# A helical minibinder against a phage protein

The target is a phage protein, or possibly one domain of it: MIDVTTVSQNDPFEFQVTVKEKDSESQHRVTMGSDDYHKLGGNDTSPEECIEAAFRFLLDREPKESILGKFDVSVISRYFPEFRDKFPDYLKA

The starting design is a minibinder of 73 residues: DRIKEKGRKRVWAFLSKYISDPTLRTELRTALAKNLLFGLLKLAQQAAKDNGIEDKEGFLALFDEAAKDLLIQ

Folding the sequences together gives this model.
């Protein structure tokens, strides 16, 4: 279960993300610039939905313990070049 | 998969110079074996902190260069 809470709606958007599993949870602080939000689907998707989808993408690839504790969303595509291409697949999960 | 093995060797050669703690070295081997890209980045950030590196951006750029063969799909 991925819980996204908006901390700031100013540019950049800032979120607190909690990933809950059966016996553990992890916490992450994430930022997203407005330019990145628009590239990920801004007109049809809330900023919180974008972050939730981004975490679904990451969790298919890395355990929650390996996900960075604090990062900007732009870091994802830097280390996972397929992120922009695959991201729409995660919006409806 | 020779390209990914080259990338793993390069990342080991780079990061192992800055990580002396045996527990962290075991974590590095595990992250390389499982291809955990954010896991490796976390270890690079920790290594910069533990070694008092002031130019963290430059250090992470060297990590990125070492890791480039791991980032190929």
């Amino acid at each position: 279960m991925i819980d996204v809470t908006t901390v700031s709606q100013n540019d950049p958007f800032e979120f607190q993300v909690t990933v809950k599993e059966k016996d553990s949870e992890s916490q992450h602080r994430v930022t997203m610039g407005s330019d990145d939000y628009h590239k990920l689907g801004g007109n049809d998707t809330s900023p919180e939905e974008c972050i939730e989808a981004a975490f679904r993408f990451l969790l298919d690839r890395e355990p929650k313990e390996s996900i960075l504790g604090k990062f900007d969303v732009s870091v994802i595509s830097r280390y996972f070049p397929e992120f922009r291409d695959k991201f729409p697949d995660y919006l409806k999960a | 998969d020779r390209i990914k093995e080259k990338g793993r060797k390069r990342v080991w050669a780079f990061l192992s110079k800055y990580i002396s703690d045996p527990t962290l070295r075991t974590e590095l081997r595990t992250a390389l074996a499982k291809n955990l890209l954010f896991g490796l980045l976390k270890l690079a950030q920790q290594a910069a902190k533990d070694n008092g590196i002031e130019d963290k951006e430059g250090f992470l750029a060297l990590f990125d260069e070492a890791a480039k063969d791991l980032l190929i799909q």

The site on the target combines a hydrophobic patch, including Leu58, Ile67, Leu68, Val75, Tyr79 and Phe80, with charged residues such as Glu62 and Arg78. The binder meets it with the beginning of helix 3, where the backbone of Leu37, Phe38 and Gly39 hydrogen-bonds to target Glu62 and the Phe38 side chain reaches into the patch. Binder Leu36, in the preceding loop, rests against target Glu62 and Pro63, while binder Leu41 and Lys42 lie against target Leu68. From helix 4, binder Phe63, Asp64 and Leu71 gather around target Tyr79, and Asp64 also forms a salt bridge with target Arg78.

All structures and binding changes described here are computational predictions, not experimental observations.

## The entrance to helix 3 and the hydrophobic patch

The first candidate, Leu36Gln/Leu37Val/Phe38Arg/Leu71Val, scores far below the starting design, which serves as the running best. The model cannot place it reliably on the target, so only the old contacts guide interpretation. Arginine brings a charge to a position surrounded by target Leu58, Ile67, Phe71 and other nonpolar residues, and burying an unpaired charge is costly. That is a plausible cause, but the other mutations also alter contact residues, and their effects cannot be separated.

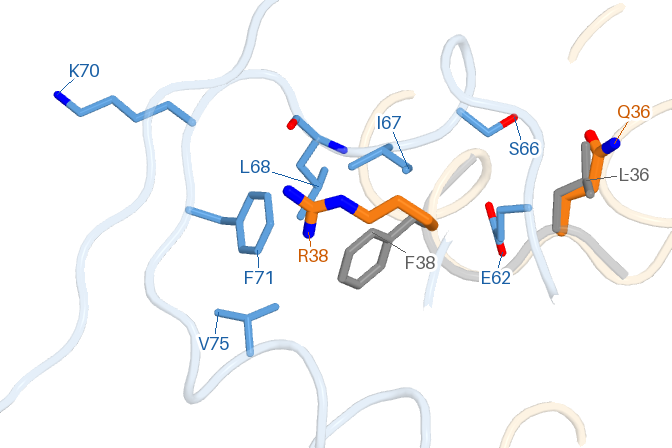
Phe38Arg and Leu36Gln laid onto the starting pose near target Glu62, Ile67, Leu68 and Phe71, with old side chains in gray, new ones in orange and target residues in blue. Dashes in these pictures mark polar contacts in a single prediction; the text follows the consensus of the predictions, so the two can differ.

Leu36Arg/Leu37Phe/Phe38Tyr/Leu71Glu changes the same binder positions and ranks far worse than the running best, again with no dependable bound structure. Tyrosine keeps the ring at position 38 but adds a hydroxyl in oily surroundings. Charged residues replace the leucines that lie against target Pro63 and Tyr79, and position 37 becomes bulkier beside target Phe80. Poorly placed polar groups and crowding could both contribute.

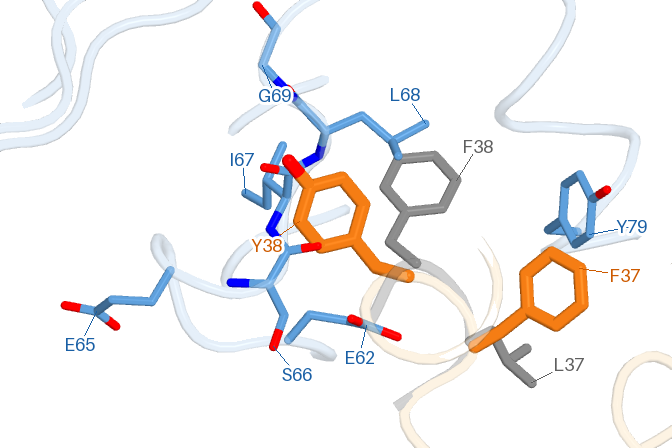
Phe38Tyr and Leu37Phe laid onto the starting pose, with target Glu62, Ile67, Leu68 and Tyr79 among the residues drawn.

The single mutation Leu36Ser is predicted to destabilize the complex greatly. Binder Leu36 covers target Pro63 and part of Glu62, whereas the serine candidate has no well-defined position on the target. A proline ring offers a nonpolar face that suits leucine, and serine is probably too short and polar to cover it. The starting design remains the running best.

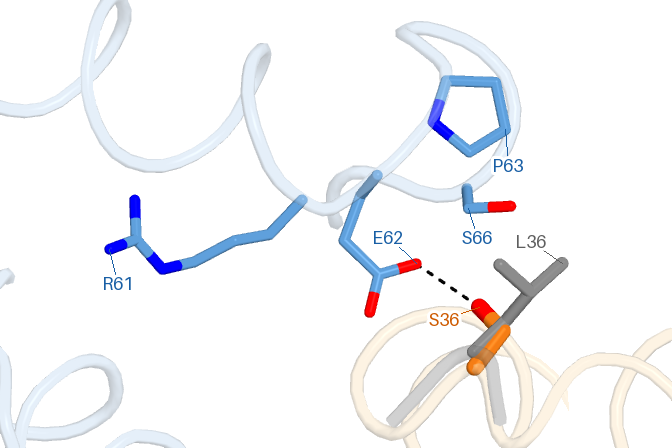
Leu36Ser beside target Arg61, Glu62, Pro63 and Ser66.

With Phe38Leu, the modelled interface improves. Phenylalanine touches target Leu58, Ile67, Leu68, Phe71, Val75, Ile76, Tyr79 and Phe80. Leucine keeps Leu58, Ile67 and Phe80, adds packing against target Glu62 and preserves the backbone hydrogen bond to it. The smaller side chain may settle into the patch with less strain, a reminder that touching more residues need not mean fitting better. This candidate becomes the running best.

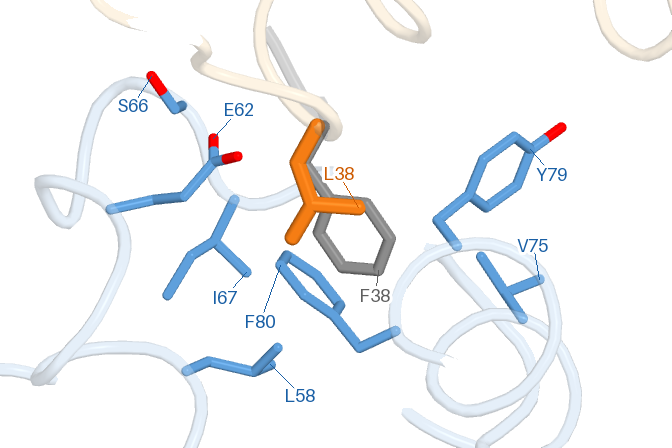
Phe38Leu among target Leu58, Glu62, Ile67, Val75, Tyr79 and Phe80.

## The helix 4 edge and the target's Glu62 to Leu68 stretch

Leu71Met, added to that design, makes the modelled interaction stronger. Leucine at this helix 4 position contacts only target Tyr79, while methionine retains that contact and reaches target Pro81. Its longer, unbranched and flexible chain seems well suited to lying across both rings. Met71 is carried forward with Leu38.

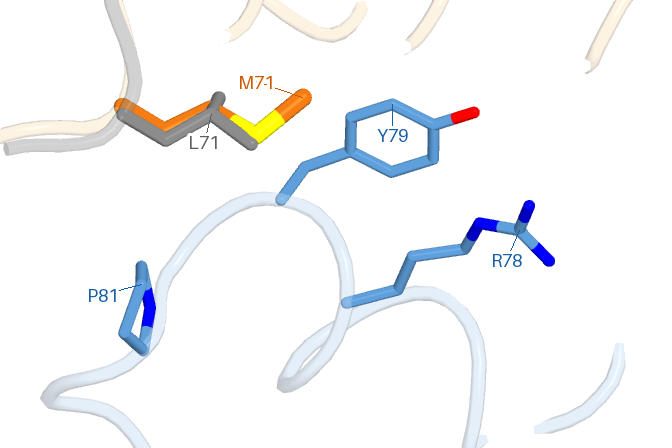
Leu71Met next to target Arg78, Tyr79 and Pro81.

Asn35His, in the binder loop before helix 3, scores far below the running best. Asn35 only grazes target Glu62, and the histidine candidate cannot be placed with confidence, so the contacts do not explain the size of the loss. One possibility is that asparagine, a common residue in turns, helps shape the loop that presents Leu36 and helix 3.

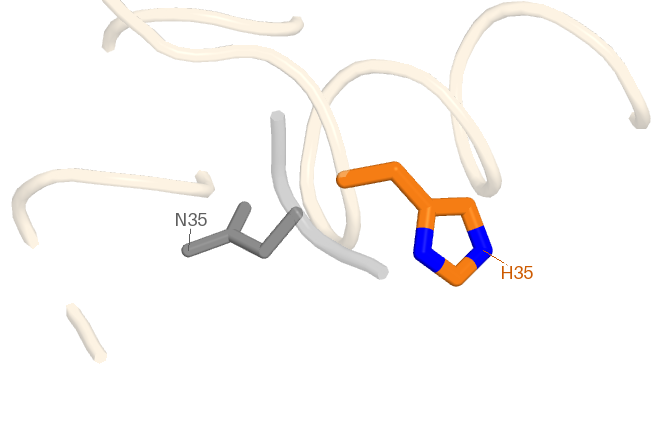
Asn35His laid onto the earlier design's pose, with no target residue near enough to be drawn.

Under Lys42Glu, the modelled interface deteriorates sharply. Binder Lys42 hydrogen-bonds to the backbone of target Glu65 and lies along Ser66 and Leu68, but no reliable arrangement emerges with glutamate. A carboxylate cannot donate a hydrogen bond to a backbone carbonyl, and it may also be repelled by target Glu62 and Glu65. Lysine stays.

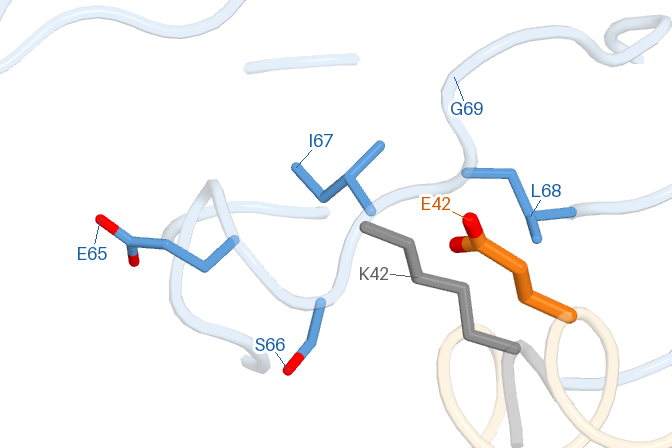
Lys42Glu alongside target Glu65, Ser66, Ile67, Leu68 and Gly69.

## The binder's outer surface and the contact with target Phe80

Asp1Ser leaves the ranking essentially unchanged. Neither residue makes a lasting contact with the target from the binder's N-terminus, which fits the neutral result. The running best keeps Asp1.

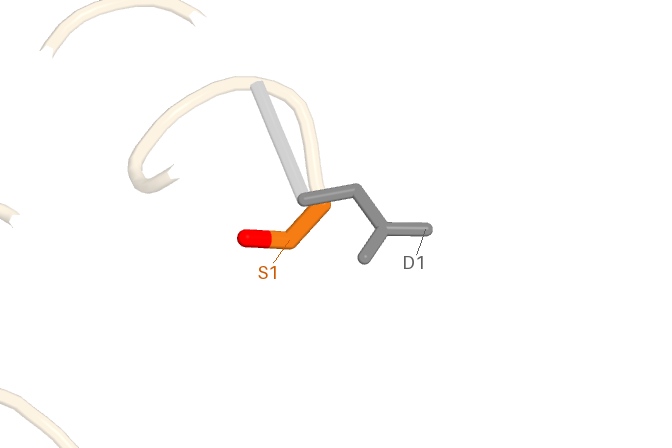
Asp1Ser, with no target residue close enough to appear.

The combination Asp1Ser/Ser20Thr/Lys34Arg/Leu37Met is predicted to stabilize the complex. Binder positions 1 and 20 have no persistent target contact before or after. Arg34 brushes target Pro63, which the lysine does not steadily reach. Met37 keeps leucine's backbone hydrogen bond to target Glu62 and its packing against Phe80, and extends to Tyr79 as well.

A flexible thioether spanning neighboring aromatic rings is an attractive explanation, particularly as Asp1Ser is neutral alone. Still, no candidate isolates Leu37Met, so the gain belongs to the group. All four mutations enter the running best.

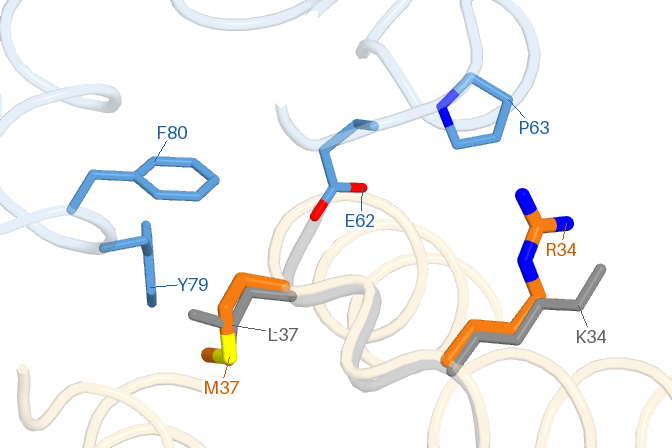
Leu37Met and Lys34Arg with target Glu62, Pro63, Tyr79 and Phe80.

Lys4Arg/Lys6Arg/Leu24Thr/Lys68Arg scores about level with the running best. These positions, in binder helices 1, 2 and 4, do not steadily engage the target in either form, and the lysine-to-arginine exchanges conserve charge. The prediction appears indifferent to the set, which is not carried forward.

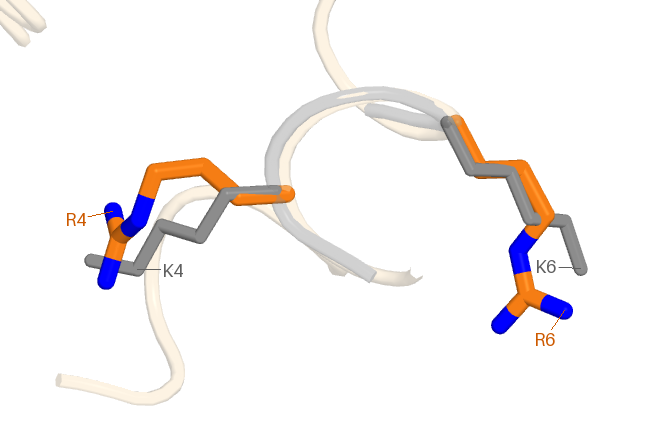
Lys4Arg and Lys6Arg, with no target residue within drawing distance.

## Around target Glu62, Arg78 and Tyr79

Leu36Arg/Gly39Thr/Asp64Gln/Met71Gln ranks far worse than the running best. Here the new contacts can be examined. Binder Arg36 still lies against target Glu62 and Pro63. Thr39 hydrogen-bonds to target Ser66, but glycine's backbone bond to Glu62 is gone. Gln64 touches target Arg78 and Tyr79 without the salt bridge and hydrogen bond that aspartate makes. Gln71 keeps methionine's packing partners and adds a hydrogen bond to the backbone of target Arg78.

The effects spread to unmutated binder residues. Met37 loses target Tyr79, Leu38 exchanges target Leu58 for Ser66, and Lys42 gains a bond to the backbone of target Ile67. This suggests that helix 3 shifts in its seat, and that the new hydrogen bonds do not repay the lost charge pairing and hydrophobic fit. No single mutation can be assigned the loss.

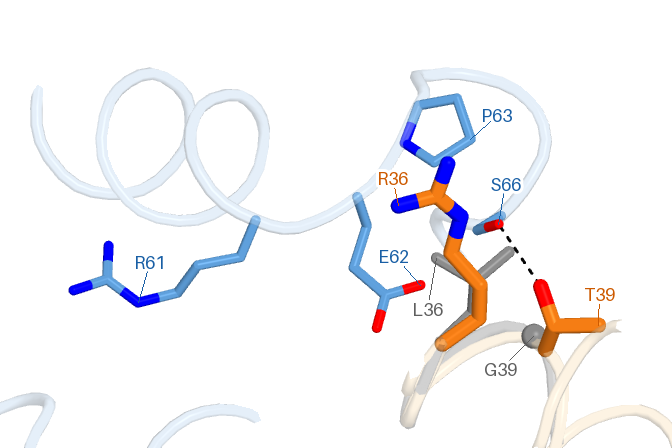
Leu36Arg and Gly39Thr near target Arg61, Glu62, Pro63 and Ser66.

With Arg34Trp/Leu36Lys/Gly39Lys/Met71Lys, the modelled interaction gets much weaker, and the binder's placement becomes uncertain. Lysines replace the nonpolar residues against target Pro63 and Pro81, as well as the glycine whose backbone meets Glu62, while tryptophan adds bulk at the margin. Although the site carries acidic residues, extra positive charge in this combination apparently cannot substitute for close fit.

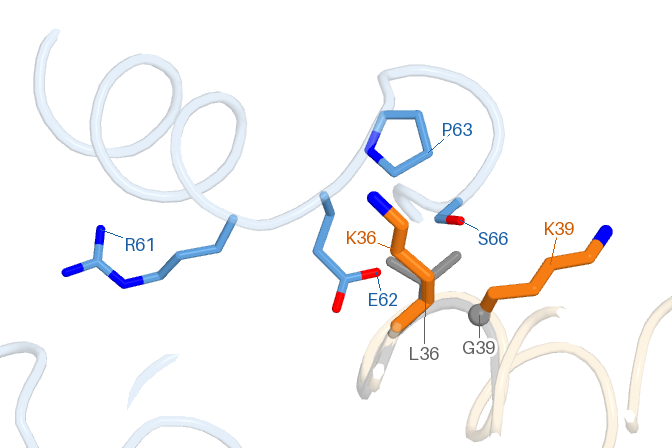
Leu36Lys and Gly39Lys laid onto the earlier design's pose beside target Arg61, Glu62, Pro63 and Ser66.

Leu41Trp/Lys42Tyr/Asp64Trp/Met71Tyr is predicted to destabilize the complex severely, and it yields no trustworthy bound structure. In the running best, binder Leu41 bridges target Leu68 and Tyr79, and binder Met71 bridges Tyr79 and Pro81. Large rings may overfill those spaces. The candidate also gives up the charged side chains that bond to the target at Glu65 and Arg78, so crowding and lost polar contacts are both credible causes.

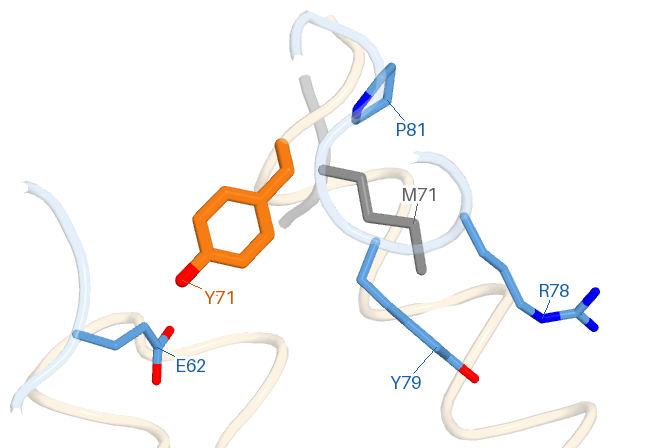
Met71Tyr laid onto the earlier design's pose, with target Glu62, Arg78, Tyr79 and Pro81.

The candidate Leu36Arg/Phe63Trp/Asp64Ile/Gln73Lys scores far below the running best, and its contacts cannot be assigned reliably. Isoleucine cannot reproduce the polar bonds of binder Asp64, tryptophan enlarges a residue already against target Tyr79, and Leu36 is replaced again. The set also removes the binder's terminal Gln73, which in the running best touches and hydrogen-bonds to target Glu82. Lysine could in principle pair with that glutamate, but any such benefit does not rescue the group.

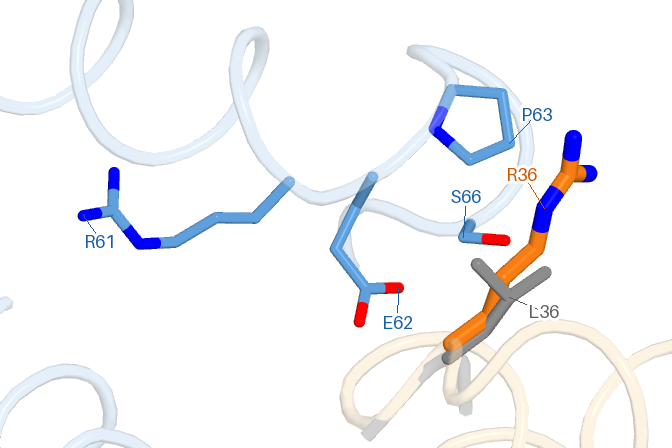
Leu36Arg laid onto the earlier design's pose near target Arg61, Glu62, Pro63 and Ser66.

For Asn35Ile/Leu38Lys/Asp64Ala/Met71His, the modelled interface deteriorates greatly, leaving no convincing docked arrangement. In the old pose, binder Lys38 would carry a charge in among target Leu58, Ile67 and Phe80, and Ala64 could not pair with target Arg78. Either could be costly, as could the changes to the loop asparagine and to the methionine against target Pro81.

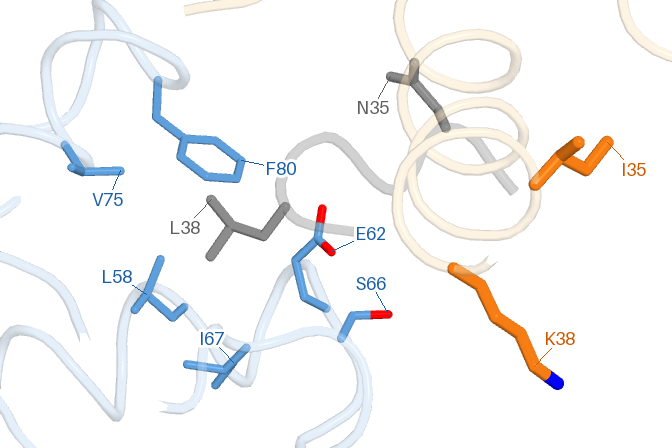
Leu38Lys and Asn35Ile laid onto the earlier design's pose, with target Leu58, Glu62, Ile67, Val75 and Phe80.

Met37Gly, made alone, ranks far worse than the running best. The backbone hydrogen bond to target Glu62 survives, but the packing against Tyr79 and Phe80 disappears with the side chain. Binder Leu38 picks up target Tyr79, yet binder Asp64 stops packing against that ring, Met71 loses target Pro81, and Gln73 loses its hydrogen bond to target Glu82. The side chain at position 37 thus seems to support the seating of helix 4 as well as its own contacts. Glycine's flexibility may also loosen the start of helix 3.

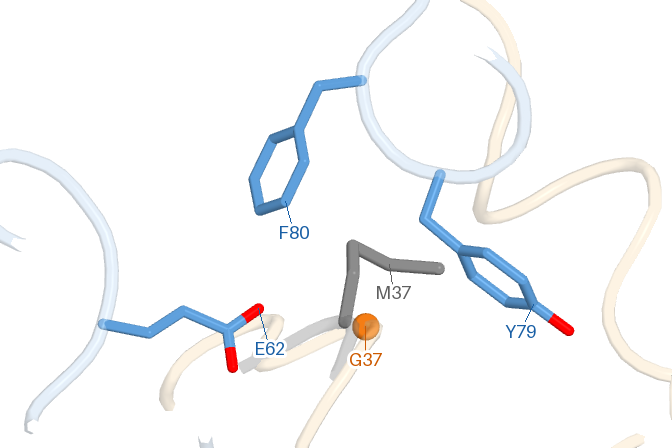
Met37Gly facing target Glu62, Tyr79 and Phe80.

## The interface as a whole

The best design overall carries Asp1Ser/Ser20Thr/Lys34Arg/Leu37Met/Phe38Leu/Leu71Met. It scores far above the starting design, and its interface is predicted with confidence.

Its sequence is: SRIKEKGRKRVWAFLSKYITDPTLRTELRTALARNLMLGLLKLAQQAAKDNGIEDKEGFLALFDEAAKDLMIQ

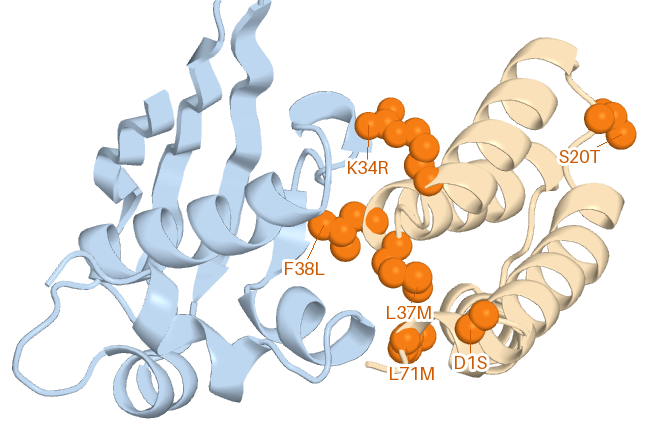
The whole final complex, with the target in pale blue, the binder in pale orange and the side chains that differ from the start as orange spheres.

The predictions favor a binder that offers the backbone of positions 37 to 39 to target Glu62 and surrounds that anchor with medium-sized nonpolar side chains. Binder Leu36 covers target Pro63, Met37 spans target Tyr79 and Phe80, and leucine is preferred to phenylalanine at position 38, against target Leu58 and Ile67. At binder position 71, methionine is preferred to leucine and extends the contact to target Pro81. Single mutations also support keeping binder Asn35 in the loop and Lys42 as a hydrogen-bond donor to the target backbone. The case for binder Gly39, for Leu41 and Phe63 against target Tyr79, and for Asp64 and Gln73 opposite target Arg78 and Glu82 is less direct, resting on contacts and combined mutations.

The predictions disfavor stripping down the side chain at binder position 36 or 37 and reversing the charge at 42. The combined mutations further caution against charges at the nonpolar positions, especially 38, and against crowding target Tyr79 with large rings. In the model, this target is best served by a snug, largely aliphatic core bordered by well-placed polar groups.